Nanobody side chains against an AraC family regulator from Caballeronia

This site on a Caballeronia AraC family transcriptional regulator poses a mixed chemical problem. Its largely helical surface puts aromatic and aliphatic side chains beside charged ones, so a binder has to cover nonpolar groups while leaving the polar ones with hydrogen-bond partners. All structures and binding effects here come from a model's assessment of the interface, not from measurement.

Target sequence (possibly a single domain): MSQSHFSRAFKNATGQPPHFCLTTERLKFAQSMLSEGTLPLIDVAARAGFQTQQHFTEVFHRYVGSTPRAFRLANARSKRR

Starting nanobody: DVQLVESGGGLVQPGGSLRLSCAASGRTSGIVLNGWFRQAPGKEREFVVAIALLGGTKDAVSLEGRFTISRDNAKNTVYLQINSLRPEDTAVYYCASAGPGGSFDFEDESTYDYWGQGTLVTVSS

Folding the sequences together gives this model.
């Protein structure tokens, strides 16, 4: 199955962009999911294209500077009123 | 394939402030982490502060927040703001950067792939 076919099927099923060609785009998508809701971190990782939550956490930390959990908590505080 | 050049060092008085710059050139599009380290005379090089591509920062706890990192992506330049300068802050300050692979330990020198030549900060006593 080509990447183009997988990406089209993925977008149609979830409404997410068909291609996360760059790790930064996957992580920006993850940041939006973490900011908007309570989706479990394993599901955020999977939707962002990571095979494991552990790998997602490591890559997220390296590019963002905090863990996904810490990022979510910080955003919840800034949005609370 | 990434070159880093620090500037802004010099002689300052205790209690003063100084802003260091780190200009990056070359293949900078792969850089995901920028950091500052320093080496005082007779001591090992130590971590000061880092900033990740997507915005997070980490600083050395022992420096009590006196050191602030920022980045201007349009200029490919990273800054270090040093406030409340003390004589013990006298050191050569190095900027460093890292691509997407490898360790995520921001305080570990081995995490960083590219290094500048350093800029000397001297705090008079």
């Amino acid at each position: 199955m080509s990447q183009s076919h997988f990406s089209r099927a993925f977008k149609n099923a979830t409404g997410q962009p068909p291609h996360f060609c760059l790790t930064t785009e996957r992580l920006k998508f993850a940041q939006s999911m973490l900011s908007e809701g309570t989706l479990p971190l394993i599901d955020v990782a999977a939707r962002a294209g990571f095979q494991t939550q552990q790998h997602f956490t490591e890559v997220f930390h390296r590019y963002v500077g905090s863990t996904p959990r810490a990022f979510r908590l910080a955003n919840a505080r800034s949005k609370r009123r | 394939d990434v070159q880093l050049v620090e500037s802004g060092g010099g002689l300052v008085q205790p209690g003063g402030s100084l802003r260091l710059s780190c200009a990056a050139s070359g293949r900078t599009s792969g850089i995901v982490l920028n950091g500052w380290f320093r080496q005082a005379p007779g001591k090992e090089r130590e971590f000061v502060v880092a900033i990740a591509l997507l915005g997070g920062t980490k600083d050395a706890v022992s420096l009590e927040g006196r050191f602030t990192i920022s980045r201007d992506n349009a200029k490919n330049t990273v800054y270090l703001q040093i406030n409340s300068l003390r004589p013990e802050d006298t050191a050569v300050y190095y900027c460093a950067s890292a691509g997407p692979g490898g360790s995520f330990d921001f305080e570990d020198e081995s995490t960083y792939d590219y290094w500048g030549q350093g800029t000397l900060v001297t705090v008079s006593s």

Numbering is sequential along each chain, with no antibody scheme. In the starting design, V32 in CDR1 rests on target Y63. In CDR2, A52 touches target V64, and L54 lies against target L27, K28, Y63 and V64. That loop also pairs backbone to backbone, L53 and L54 with target Y63 and G56 with target V64. In CDR3, the backbones of G99, P100, G101 and S103 hydrogen-bond to target R62, while F104 and F106 meet target H61. Each trial mutates the working design, meaning the best so far.

1. L53->W leaves predicted binding about the same. The tryptophan keeps the CDR2 backbone bond to target Y63 and reaches target Q16 and F20, while binder S29 picks up target P17. There is evidently room for a large ring, but the added contacts bring no clear benefit, and L53 stays.

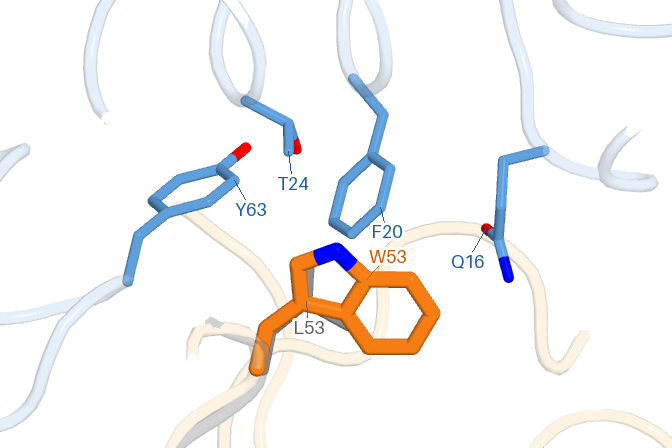
L53->W with the old binder laid onto the new pose, showing the old side chain in gray, the new one in orange, and target Q16, F20, T24 and Y63 in blue. Dashes in these pictures mark polar contacts in a single prediction; a bond that most other predictions lack is treated as absent in the text.

2. V32->A is expected to hurt. The CDR1 valine leans on the ring of target Y63, and with alanine the model cannot place the binder reliably. A lone methyl group is probably too short to supply that nonpolar contact. V32 is kept.

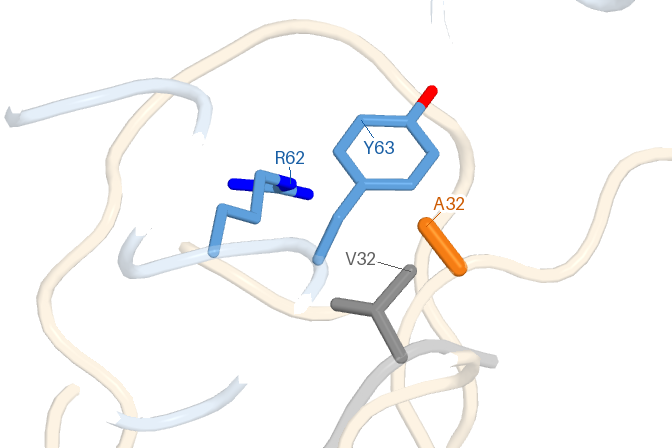
V32->A beside target R62 and Y63.

3. With L54->I and G56->A together, predicted binding is weaker. Both original residues bond the CDR2 backbone to the target's, at Y63 and V64 respectively, and the variant has no dependable pose. Branching next to the backbone or losing glycine's freedom could strain this pairing, but the trial cannot separate the two. Neither is kept.

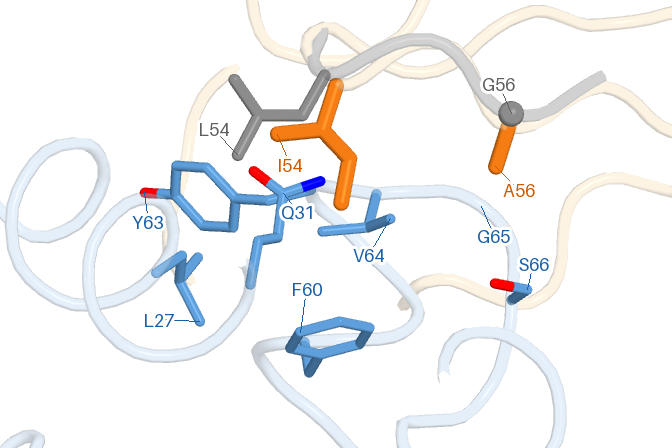
L54->I and G56->A laid onto the earlier design's pose, near target L27, Q31, Y63 and V64.

4. Pairing L54->I with G101->S also gives weaker predicted binding. These mutations alter the leucine covering the target's nonpolar patch and a CDR3 glycine whose backbone bonds to target R62. The new contacts are too uncertain to read, and serine's own effect is unknown. The working design is unchanged.

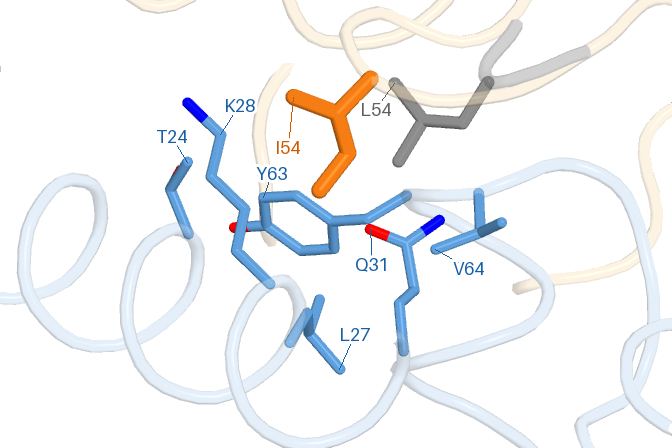
L54->I among target T24, L27, K28, Q31, Y63 and V64.

5. G56->D plus G101->W is expected to hurt. The glycines bond through their backbones to target V64 and R62 respectively, and no convincing arrangement emerges after the swap. Glycine permits close approaches and turns that other residues resist, so either new side chain could be responsible. Both are dropped.

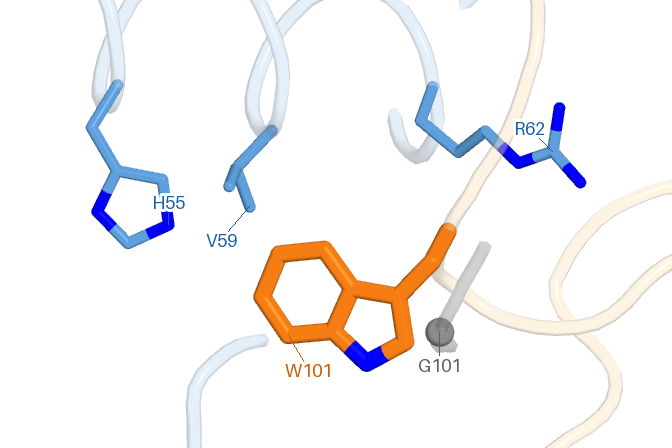
G101->W with target H55, V59 and R62.

6. F104->I makes predicted binding stronger. The CDR3 phenylalanine lies against target E58 and H61, whereas isoleucine touches only H61. Losing a contact does not itself explain a gain, though a smaller aliphatic group may sit more comfortably beside the histidine. I104 enters the working design.

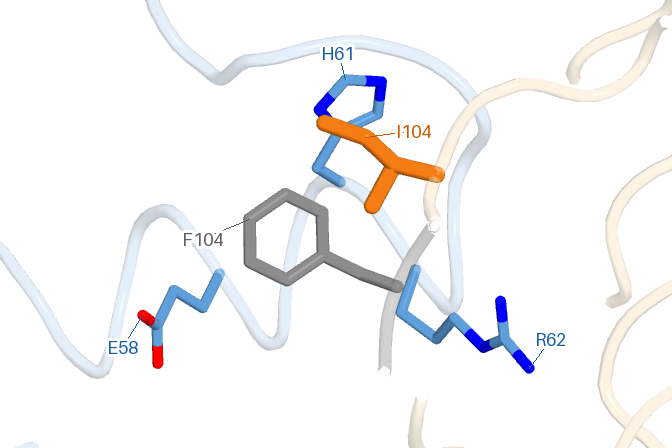
F104->I next to target E58, H61 and R62.

7. L54->I alone makes predicted binding much weaker. In the working design, the leucine covers target L27, Y63 and V64, with backbone bonds to target Q31 and Y63. Isoleucine leaves the complex poorly defined. Since the two are isomers, shape is the likely cause: moving the branch toward the backbone may spoil the fit. L54 stays.

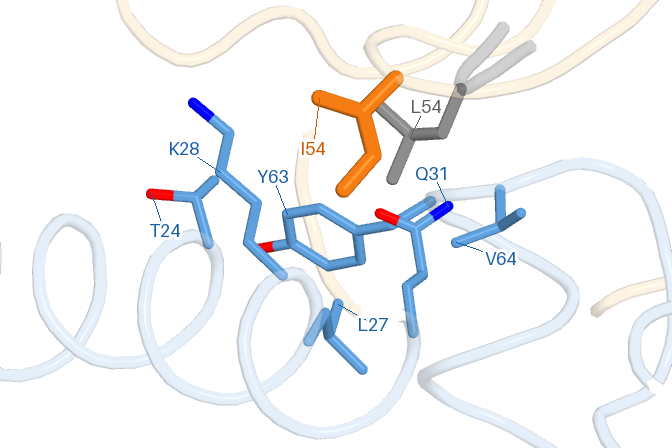
L54->I shown against target T24, L27, K28, Q31, Y63 and V64.

8. L54->W is expected to hurt badly. The leucine's fit against target L27, Y63 and V64 gives way to a complex the model cannot settle. The indole may simply be too bulky. Taken with isoleucine, this suggests that being hydrophobic is not enough here, and leucine is retained.

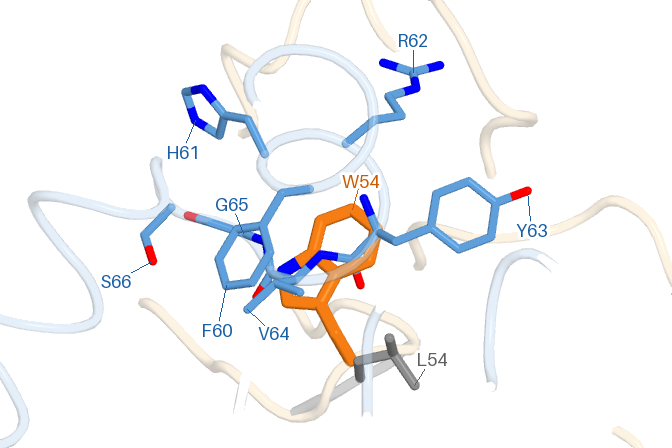
L54->W laid onto the earlier design's pose, alongside target F60 through S66.

9. Predicted binding is weaker with G99->E. The CDR3 glycine bonds to target R62 through its backbone. An acid near arginine might suggest a salt bridge, but there is no trustworthy pose to support one. Adding a side chain may disturb the loop shape that presents the backbone, and G99 remains.

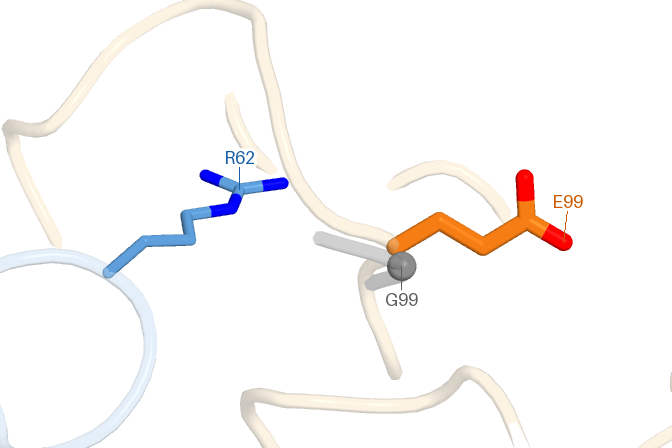
G99->E laid onto the earlier design's pose, with target R62.

10. A52->L leads to much weaker predicted binding. Alanine's methyl group sits against target V64, and with leucine the binder's placement becomes uncertain. The branched side chain may fit poorly at this point in CDR2, although no contacts are available to show how. The mutation is discarded.

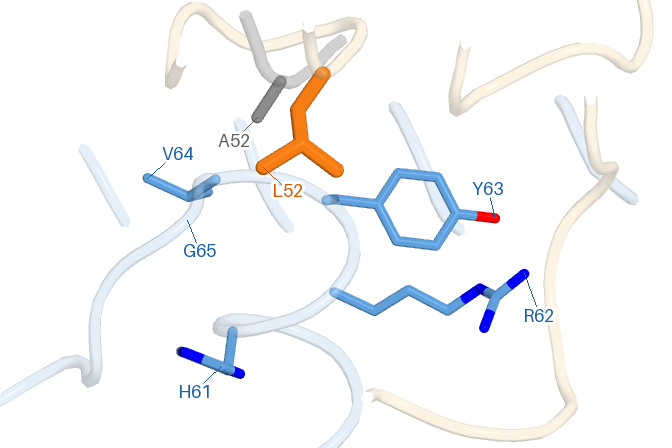
A52->L facing target H61 through G65.

11. G99->W is expected to hurt. As with glutamate, replacing the glycine that bonds to target R62 leaves no reliable bound structure. When an acid and an aromatic both fare poorly, the simplest inference is that the loop needs glycine's small size or flexibility. G99 is kept.

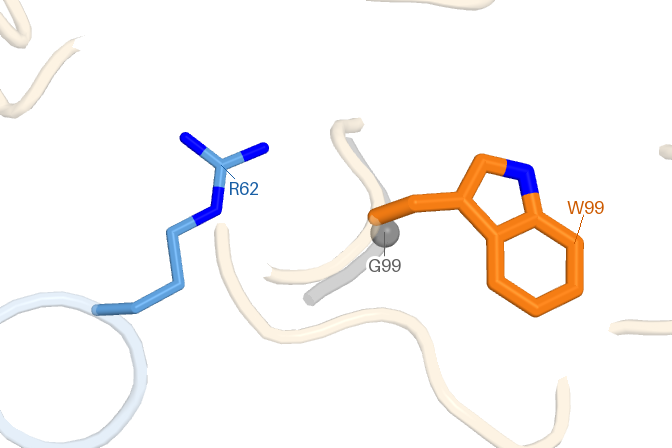
G99->W laid onto the earlier design's pose, beside target R62.

12. Combining V32->W and P100->R makes predicted binding far weaker. The valine touches target R62 and Y63, while the proline rests on that tyrosine and bonds to the arginine through its backbone. The variant cannot be placed with confidence. Crowding by tryptophan or repulsion between arginines could each contribute, and neither mutation goes forward.

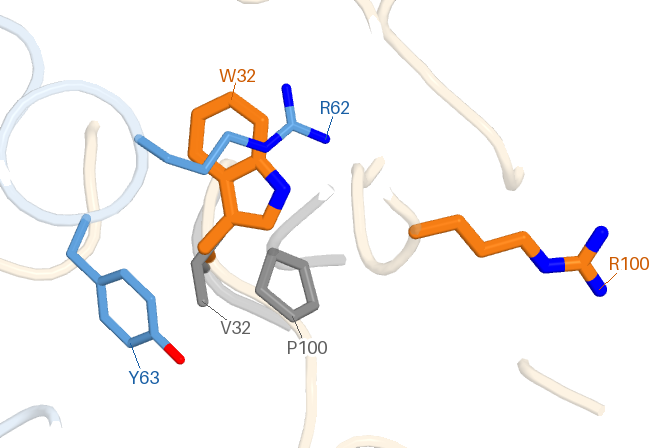
V32->W and P100->R laid onto the earlier design's pose, with target R62 and Y63.

13. A52->W is expected to help greatly. Where alanine reaches only target V64, tryptophan spreads over target Y63, V64 and G65, and binder L54 gains contact with target T24. Backbone bonds are lost from binder L53, G56 and G99 to target Y63, V64 and R62 respectively, but the broader packing apparently outweighs them. Given leucine's result here, the flat ring probably matters more than added bulk. W52 joins the working design.

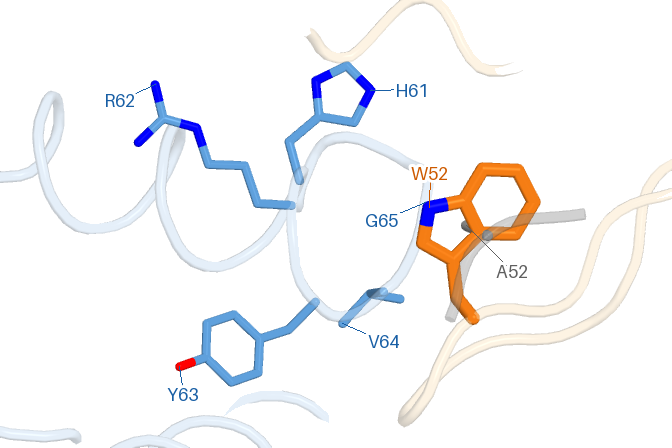
A52->W facing target H61 through G65.

14. P100->E makes little difference to predicted binding. Proline at this stage simply rests on target Y63. Glutamate keeps that contact, hydrogen-bonds to the tyrosine and makes a backbone bond to target R62. The cost of stripping water from a charge, or of loosening CDR3, may cancel these gains. P100 stays.

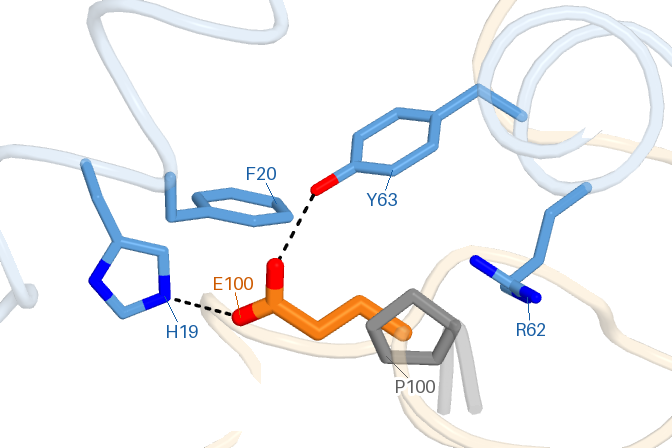
P100->E near target H19, F20, R62 and Y63.

15. With G56->P, predicted binding is much weaker. Both the glycine and the proline only graze target V64, so the contacts do not explain the loss. Proline restricts backbone angles and lacks an amide hydrogen, either of which could unsettle CDR2. G56 is retained.

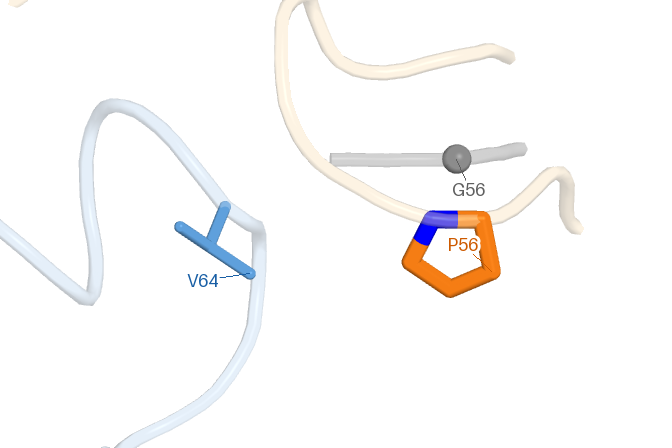
G56->P beside target V64.

16. G30->P together with T111->E is expected to help. In CDR1, glycine only brushes target F20, whereas proline sits against target P17 and F20. In CDR3, threonine has no consistent contact, and glutamate just reaches target R62. That arginine also regains packing from binder V32 and backbone bonds from binder G99 and G101. Nonpolar contact, a stiffer CDR1 and charge attraction are all plausible, but neither mutation is tested alone. Both are carried forward.

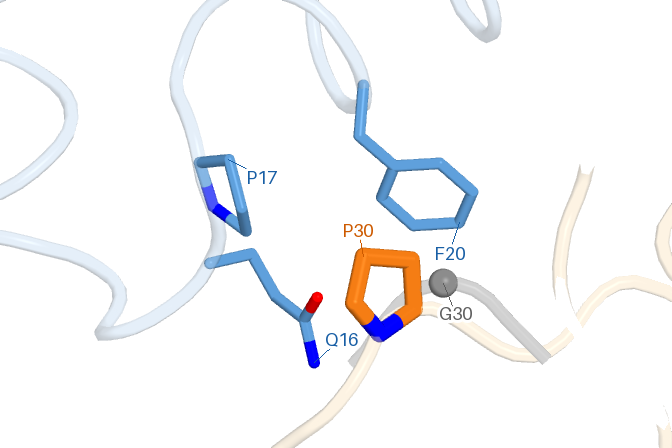
G30->P with target Q16, P17 and F20.

The best design overall carries G30->P, A52->W, F104->I and T111->E. Its predicted binding is much stronger than the starting design's, and its interface is modelled with confidence.

Final sequence: DVQLVESGGGLVQPGGSLRLSCAASGRTSPIVLNGWFRQAPGKEREFVVAIWLLGGTKDAVSLEGRFTISRDNAKNTVYLQINSLRPEDTAVYYCASAGPGGSIDFEDESEYDYWGQGTLVTVSS

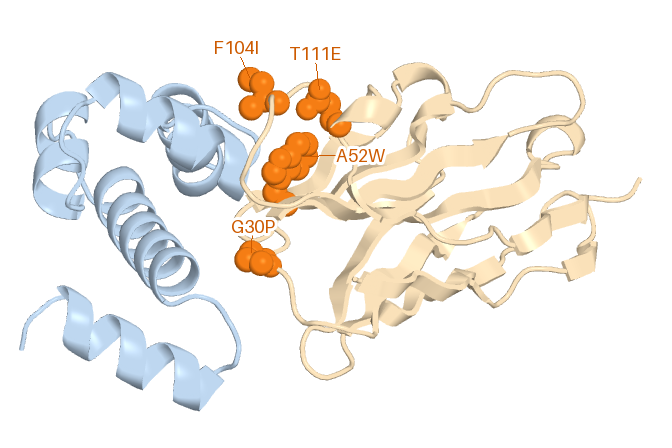
The whole final complex, with the target in pale blue, the binder in pale orange and the side chains that differ from the start as orange spheres.

The predictions favor a binder that covers target Y63 and V64 with nonpolar side chains of particular shapes. In CDR2, that means a flat tryptophan at 52 and a leucine at 54, which also extends to target T24, L27 and K28. Binder V32 supports them against target F20, R62 and Y63, and isoleucine is preferred to phenylalanine at binder position 104, beside target H61. Target R62 is held mainly by the backbone of binder G99, P100, G101 and S103, so the shape of CDR3 appears worth preserving. Binder P30, on target P17 and F20, is favored in combination with E111.

On the binder, the predictions argue against leucine at 52, isoleucine or tryptophan at 54, alanine at 32, proline at 56, and glutamate or tryptophan at 99. Glycine is also the cautious choice at 101, although its replacements are tested only in pairs, as are the jointly unfavorable W32 and R100. Tryptophan at 53 and glutamate at 100 are tolerated, but their extra contacts leave predicted binding about where it was.